Scientist: The target is a NERD domain-containing protein from Alteromonadales, possibly just one domain of it. Its sequence is: MATANELIGLQALGYQVFHDVQADGFNIDHLVIGKNGVFAIETKGRHKRNKDLRQTNGNGGGSGSSSGKKGYEVFYKDGRLNFPSWTETKPIEQAERQAKWVSQWLTKATGSPVAATPALVFPGWYVTSQSKPPFPILNHKQLVGTIPKLKTQDLTQQQVDTIIYQVAQRCLSKSEVGK

The starting design is a 64-residue helical minibinder: MSKEEVLRRFMALPPFTPEEAAEVRREHEEFQREQRRRGVRSNADQLIASVAHLERVRARRAAR

Co-folded model of the target and the binder:
Amino acid sequence: MATANELIGLQALGYQVFHDVQADGFNIDHLVIGKNGVFAIETKGRHKRNKDLRQTNGNGGGSGSSSGKKGYEVFYKDGRLNFPSWTETKPIEQAERQAKWVSQWLTKATGSPVAATPALVFPGWYVTSQSKPPFPILNHKQLVGTIPKLKTQDLTQQQVDTIIYQVAQRCLSKSEVGK
Amino acid sequence: MSKEEVLRRFMALPPFTPEEAAEVRREHEEFQREQRRRGVRSNADQLIASVAHLERVRARRAAR
Repeated sequence: MATANELIGLQALGYQVFHDVQADGFNIDHLVIGKNGVFAIETKGRHKRNKDLRQTNGNGGGSGSSSGKKGYEVFYKDGRLNFPSWTETKPIEQAERQAKWVSQWLTKATGSPVAATPALVFPGWYVTSQSKPPFPILNHKQLVGTIPKLKTQDLTQQQVDTIIYQVAQRCLSKSEVGK
Repeated sequence: MSKEEVLRRFMALPPFTPEEAAEVRREHEEFQREQRRRGVRSNADQLIASVAHLERVRARRAAR
């Protein structure tokens, strides 16, 4: 919900946005299409732990700790997502696989190369990077400021319209005629 | 409404103005709750509902 609301801001900038695009055995949370590329956005909800939040609000800075990053921060480093008291790698792998699927699908559907870029979004988290991530790893409020600045794949308006048509057609193919 | 008709209407929609986007954003949570209440689950139903929602916003704005 929070991510979908932010993506309306991209539509005002000329992007087309689709939500919950059904793929083969999984869904793509958001597909964003514009002249600077096709973006497959994966949104991950993570609950903050009360233990971590208490440390952030209070006097949580243990000696030698990097805890100035608070109980609501996640940072990327060398292939890992580092939350306050746990780490994850699977969301990165998932985002990459989904973007690869989109690339293959749209290349075949349009007859032209489409190189979808993944993006991983953690609503409600302060998101930073301590090494260069392989693709954008963001808070949802950063989407409108970040997506238009990415230099991924330059597309003509005709190419954009063709991709949009194919995505819309796929979405509609899941409907029964006459309901 | 046929899939071909929905697709035609979708592809013919003008780009969002900033004012339209702001209005759609204000209604977004209520629109999503309404879709869940009505049992909208398929991509097709979502696209149809989104087209209808934008058309309602535009009709409201044109009436003023």

Where does it sit?

Colleague: Across the target's N-terminal helix, a nearby strand and loop, and the helix running through Tyr165 and Leu172. All structures and binding outcomes here are computed, with no measured affinities behind them. Each variant builds on the best design so far, the incumbent.

Scientist: Is R25T likely to strengthen binding?

Colleague: No, it probably weakens it greatly. Arg25, in the binder's second helix, forms a salt bridge with the target's Glu6 and lies against Ile8. With threonine, no reliable complex emerges, perhaps because a short, neutral side chain cannot replace that charge pairing.

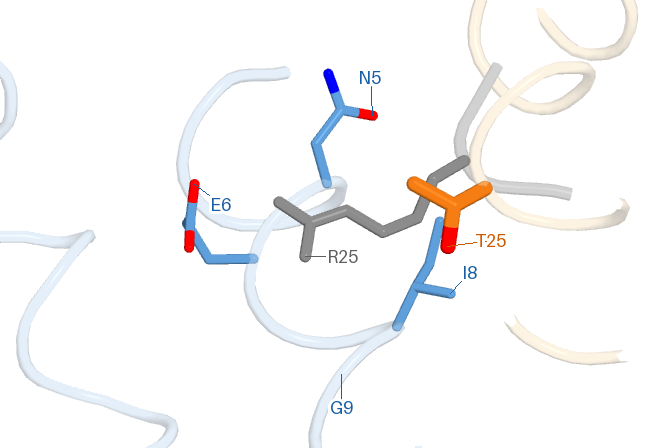
R25T beside the target's Asn5, Glu6 and Ile8, with the old side chain gray, the new one orange and target residues blue. The close-ups each come from a single predicted structure, whose polar contacts are dashed; the text goes by what most predictions agree on, which may be fewer bonds.

Scientist: Does L7E improve recognition of the target?

Colleague: No, predicted recognition worsens sharply. Leu7, in the binder's first helix, nestles against the target's Tyr165, Ala168 and Leu172. Glutamate leaves the binding arrangement uncertain, plausibly because burying a charge on that greasy patch is costly.

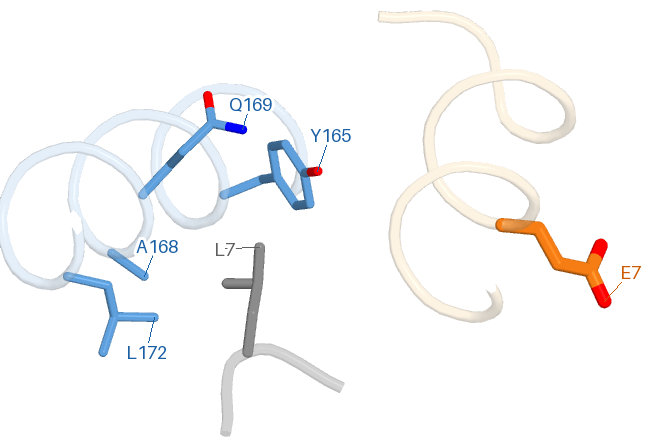
L7E, laid onto the earlier design's pose, near the target's Tyr165, Ala168 and Leu172.

Scientist: Should the variant with K3L and L47Y be considered a downgrade?

Colleague: Yes, a large predicted downgrade. The binder's Lys3 and Leu47, from its first and third helices, both touch the target's Leu172. The variant has no dependable placement. Tyrosine might crowd that spot, but either edit could be responsible.

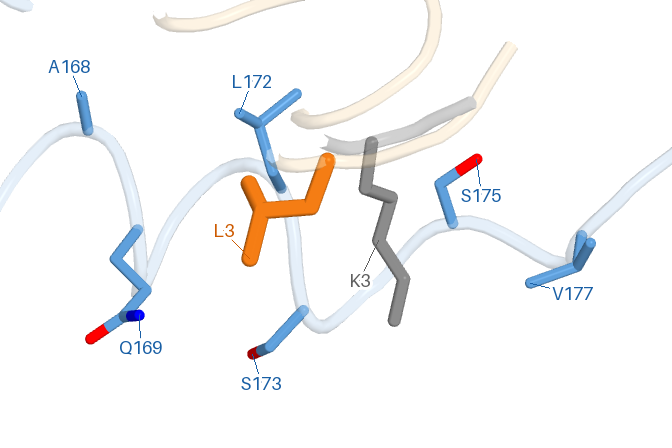
K3L, overlaid on the earlier pose, near the target's Leu172, Ser173 and Ser175.

Scientist: Could N43T with A44G give the binder a tighter hold?

Colleague: Yes, a tighter hold is predicted. Both sit in the binder's third helix. Asn43 hydrogen-bonds to the backbone of the target's Asp20 and Gln22, whereas threonine rests against Asp20, Val21 and Gln22, still touching Cys171. Gly44 gives up alanine's contacts with the target's Leu172 and Ser175 but keeps the backbone hydrogen bond to Cys171. The binder's Lys3 and Asp45 gain hydrogen bonds to Ser175. The pair may let this region settle more snugly, and both edits carry forward.

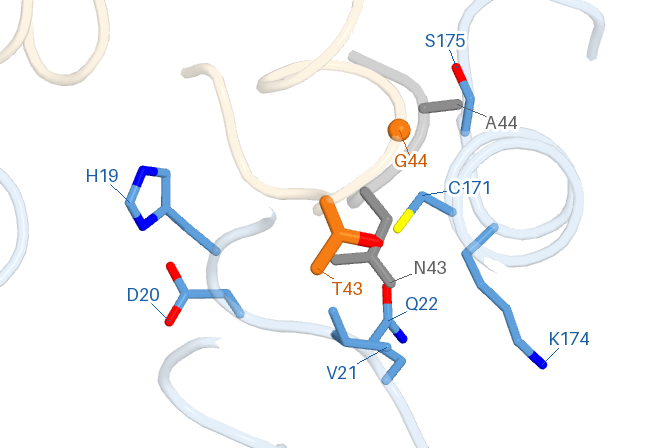
N43T and A44G near the target's Asp20, Val21, Gln22 and Cys171.

Scientist: Would the R25Y variant be preferred over the new incumbent?

Colleague: No, the incumbent is expected to bind better. Tyrosine still lies against the target's Asn5 and Ile8, but loses arginine's hydrogen bonds to Asn5 and its salt bridge with Glu6. The binder's His28 picks up a hydrogen bond to Asn5, apparently too little compensation.

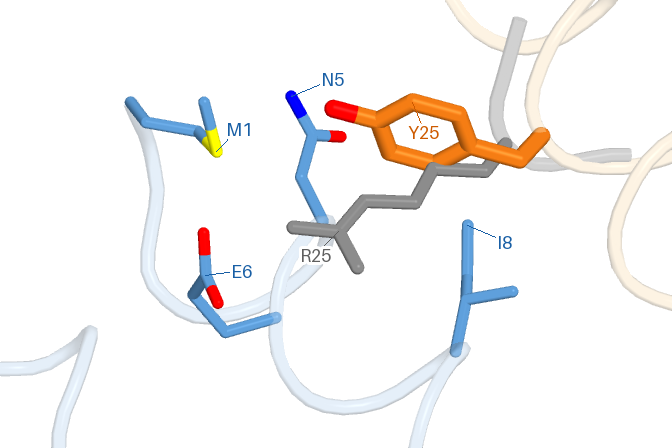
R25Y beside the target's Asn5, Glu6 and Ile8.

Scientist: F10W with V24I: keep or toss, binding-wise?

Colleague: Toss; modelled binding is far worse. Phe10, in the binder's first helix, fits among the target's Gln16, Phe18, Ile164 and Ala168, while Val24, in the second, meets Ile8. Both edits add bulk, and no convincing complex remains. Overfilling at either place could explain it.

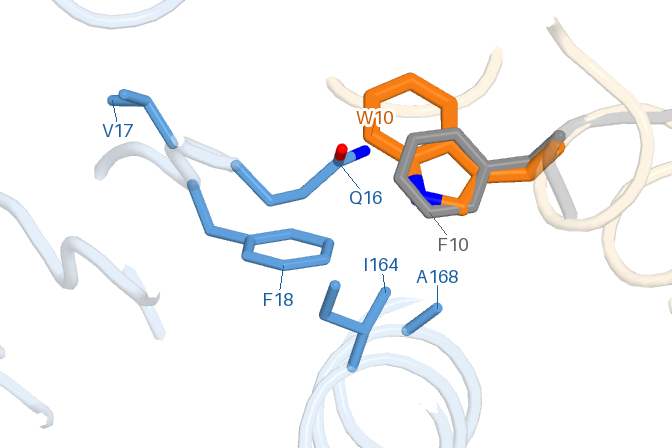
F10W among the target's Gln16, Phe18, Ile164 and Ala168.

Scientist: Is L7F with L47M likely to strengthen binding?

Colleague: No, it probably weakens it substantially. Phe7 keeps leucine's target partners and adds Gln169. Met47 keeps the target's Ala168 and Leu172 and adds Phe18. However, the binder's Phe10 loses touch with the target's Ile164. The new side chains may disturb the neighboring fit despite reaching more residues.

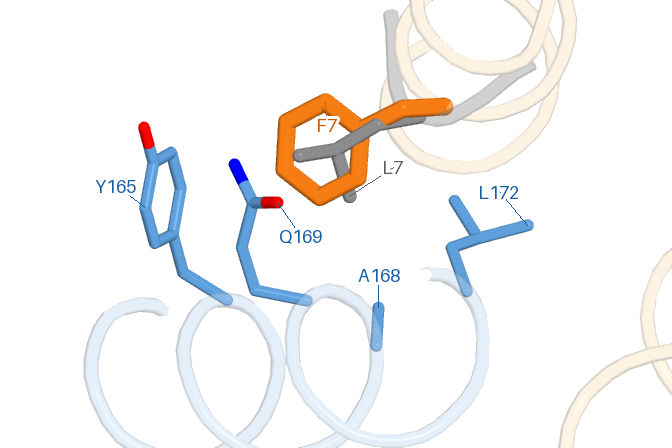
L7F against the target's Tyr165, Ala168, Gln169 and Leu172.

Scientist: Does T17S with G44A improve recognition?

Colleague: No, computed recognition falls steeply. Binder position 17, in a loop, only grazes the target's Ala12 either way. Restoring Ala44 regains contact with the target's Leu172 but loses the backbone hydrogen bond to Cys171, and the binder's Lys3, Phe10 and Thr43 each lose a contact. That suggests position 44, though the edits are not separated.

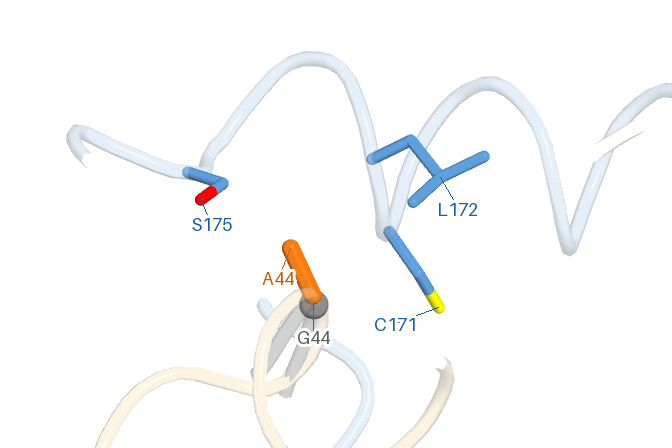
G44A near the target's Cys171, Leu172 and Ser175.

Scientist: Would V6L be a downgrade from the incumbent?

Colleague: No, a predicted upgrade, and it carries forward. Valine and leucine at this first-helix position both contact the target's Leu172, and the longer leucine may cover it better. Elsewhere, the binder's Asp45 gains a hydrogen bond to the backbone of the target's Glu176, while Thr43 loses contact with Val21.

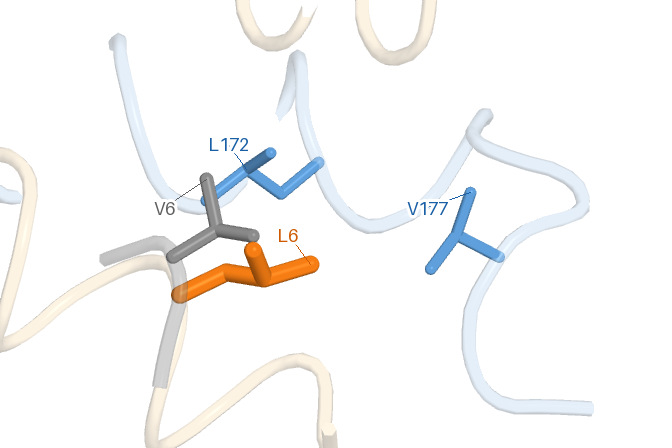
V6L beside the target's Leu172 and Val177.

Scientist: Could T43L with Q46K tighten the hold?

Colleague: No, a much looser hold is predicted. The incumbent's Thr43 now hydrogen-bonds to the backbone of the target's His19 and Asp20. Leucine makes nearby contacts but has no hydroxyl, and those bonds disappear. Lys46 forms a salt bridge with the target's Asp20, which glutamine hardly reaches, yet the binder's Arg25 and Ser42 also lose hydrogen bonds. The lost bonds may outweigh the new charge pair.

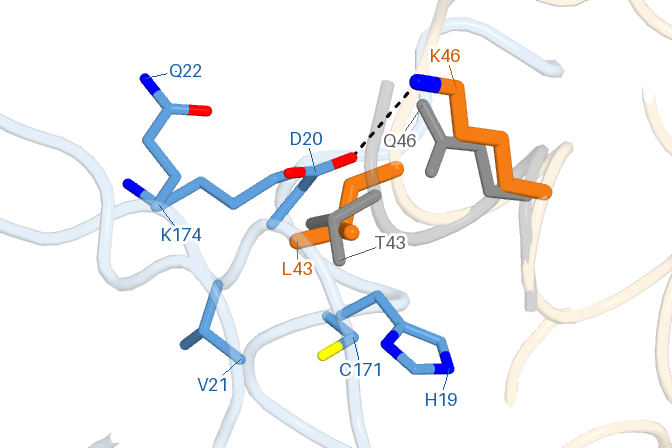
T43L and Q46K near the target's His19, Asp20, Val21 and Cys171.

Scientist: Would a variant with R25K and T43V be preferred?

Colleague: No, the incumbent is expected to bind far better, and the variant finds no trustworthy orientation. Lysine keeps the charge but lacks arginine's branched tip, which may suit the target's Asn5 and Glu6. Valine keeps threonine's shape but lacks its hydroxyl. Either loss could matter.

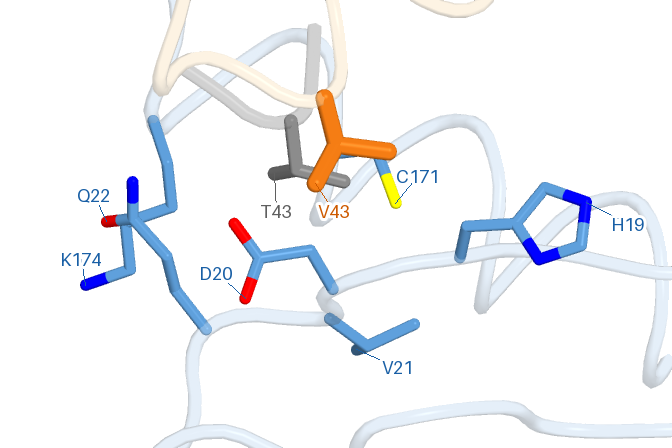
T43V near the target's His19, Asp20, Gln22 and Cys171.

Scientist: R25M with Q46T: keep or toss?

Colleague: Toss; predicted binding drops heavily, with no well-defined complex. Methionine is long but cannot form a salt bridge with the target's Glu6. The binder's Gln46 only brushes the target's Asp20, so losing Arg25 seems the likelier cause.

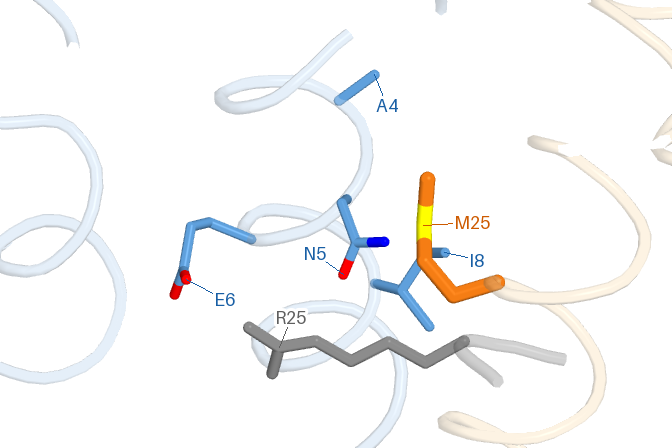
R25M, laid onto the earlier pose, near the target's Asn5, Glu6 and Ile8.

Scientist: Is L7R likely to strengthen binding?

Colleague: No, it probably weakens it severely. Leucine's fit against the target's Tyr165, Ala168, Gln169 and Leu172 gives way to an uncertain placement. Since glutamate also fares badly, this patch seems to reject either charge.

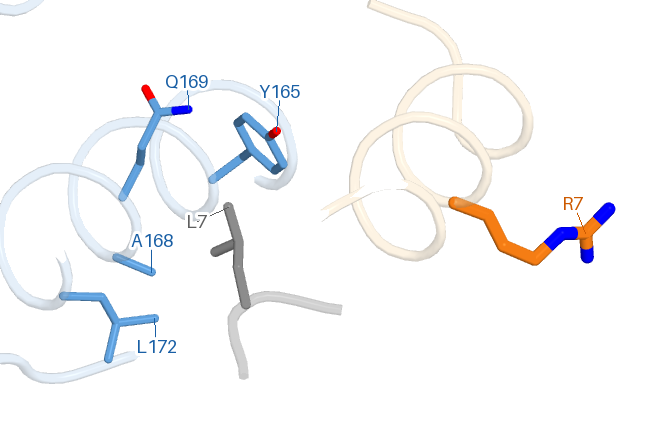
L7R, overlaid on the earlier pose, near the target's Tyr165, Ala168, Gln169 and Leu172.

Scientist: Does F16M with Q46N improve recognition?

Colleague: Yes, predicted recognition improves, and both carry forward. Met16, in the binder's loop, touches the target's Gln11 just as phenylalanine does. Asn46 has no lasting target contact, where glutamine skims Asp20. These contacts do not explain the gain.

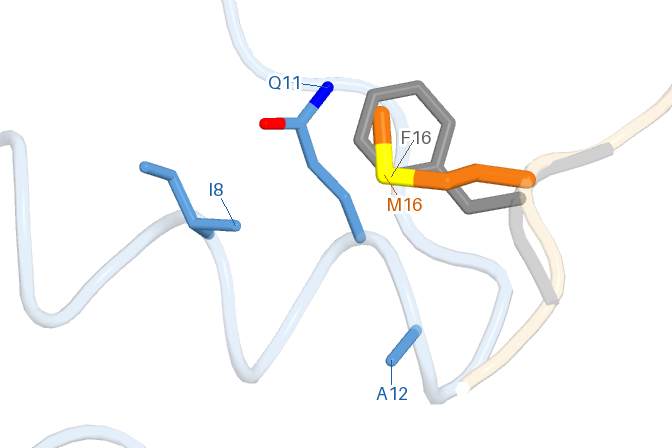
F16M near the target's Ile8, Gln11 and Ala12.

Scientist: Should F10W with R25N count as a downgrade?

Colleague: Yes, a large computed downgrade, with no credible docking arrangement. Tryptophan may overfill the space by the target's Phe18 and Ala168, while asparagine cannot supply the salt bridge to Glu6. Tryptophan is never tested alone, so its share is unclear.

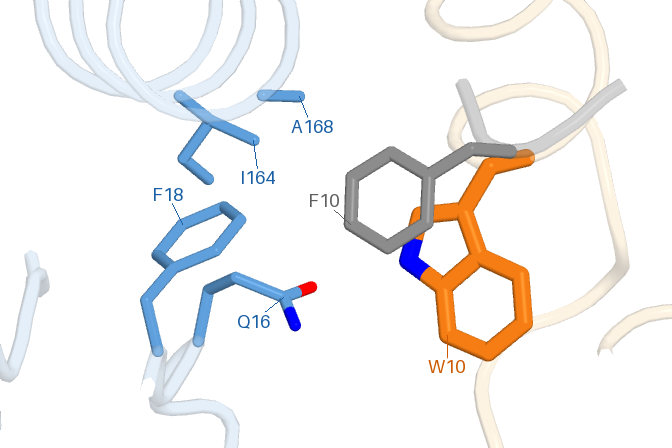
F10W, laid onto the earlier pose, among the target's Gln16, Phe18, Ile164 and Ala168.

Scientist: Could G44R give a tighter hold?

Colleague: Yes, the modelled hold is tighter, and the edit stays. Glycine's backbone hydrogen bond to the target's Cys171 is replaced by a hydrogen bond to the backbone of Leu172, and arginine lies along Leu172 and Lys174. The binder's Lys3 regains contact with Leu172, though it and Thr43 each lose a hydrogen bond. Arginine's long stem and polar tip may suit this helix end, so position 44 need not be small.

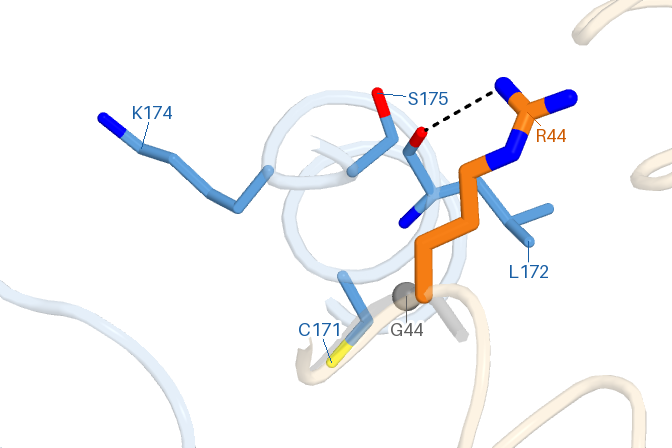
G44R beside the target's Cys171, Leu172 and Lys174.

Scientist: Which design is best overall?

Colleague: That variant, which differs from the start by V6L, F16M, N43T, A44R and Q46N. It is predicted to bind far better than the start, with a confidently modelled interface: MSKEELLRRFMALPPMTPEEAAEVRREHEEFQREQRRRGVRSTRDNLIASVAHLERVRARRAAR

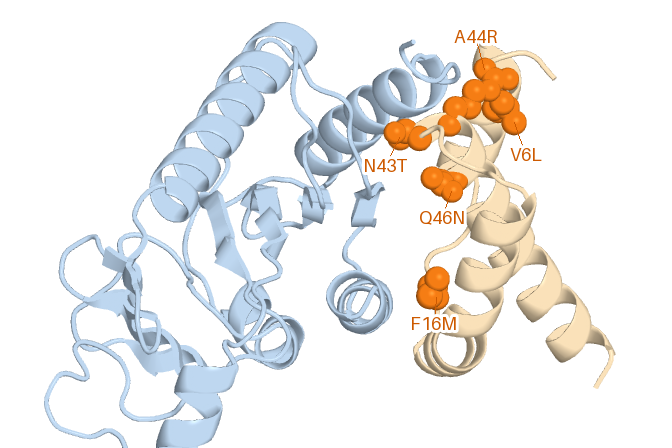
The final complex, with the target pale blue, the binder pale orange and side chains that differ from the start as orange spheres.

Scientist: So what does this target want from a binder?

Colleague: The predictions favor nonpolar cover for the target's Phe18, Tyr165, Ala168 and Leu172, supplied by leucines at binder positions 6, 7 and 47 and phenylalanine at 10. They favor Arg25 paired with the target's Glu6, and hydrogen bonds to the target's backbone, from Thr43 to Asp20 and from Arg44 to Leu172.

They disfavor charge at binder position 7 and every tested replacement for Arg25. Bulkier residues at 7, 10, 24 and 47, and nonpolar ones at 43, also look risky, though that evidence comes only from paired edits.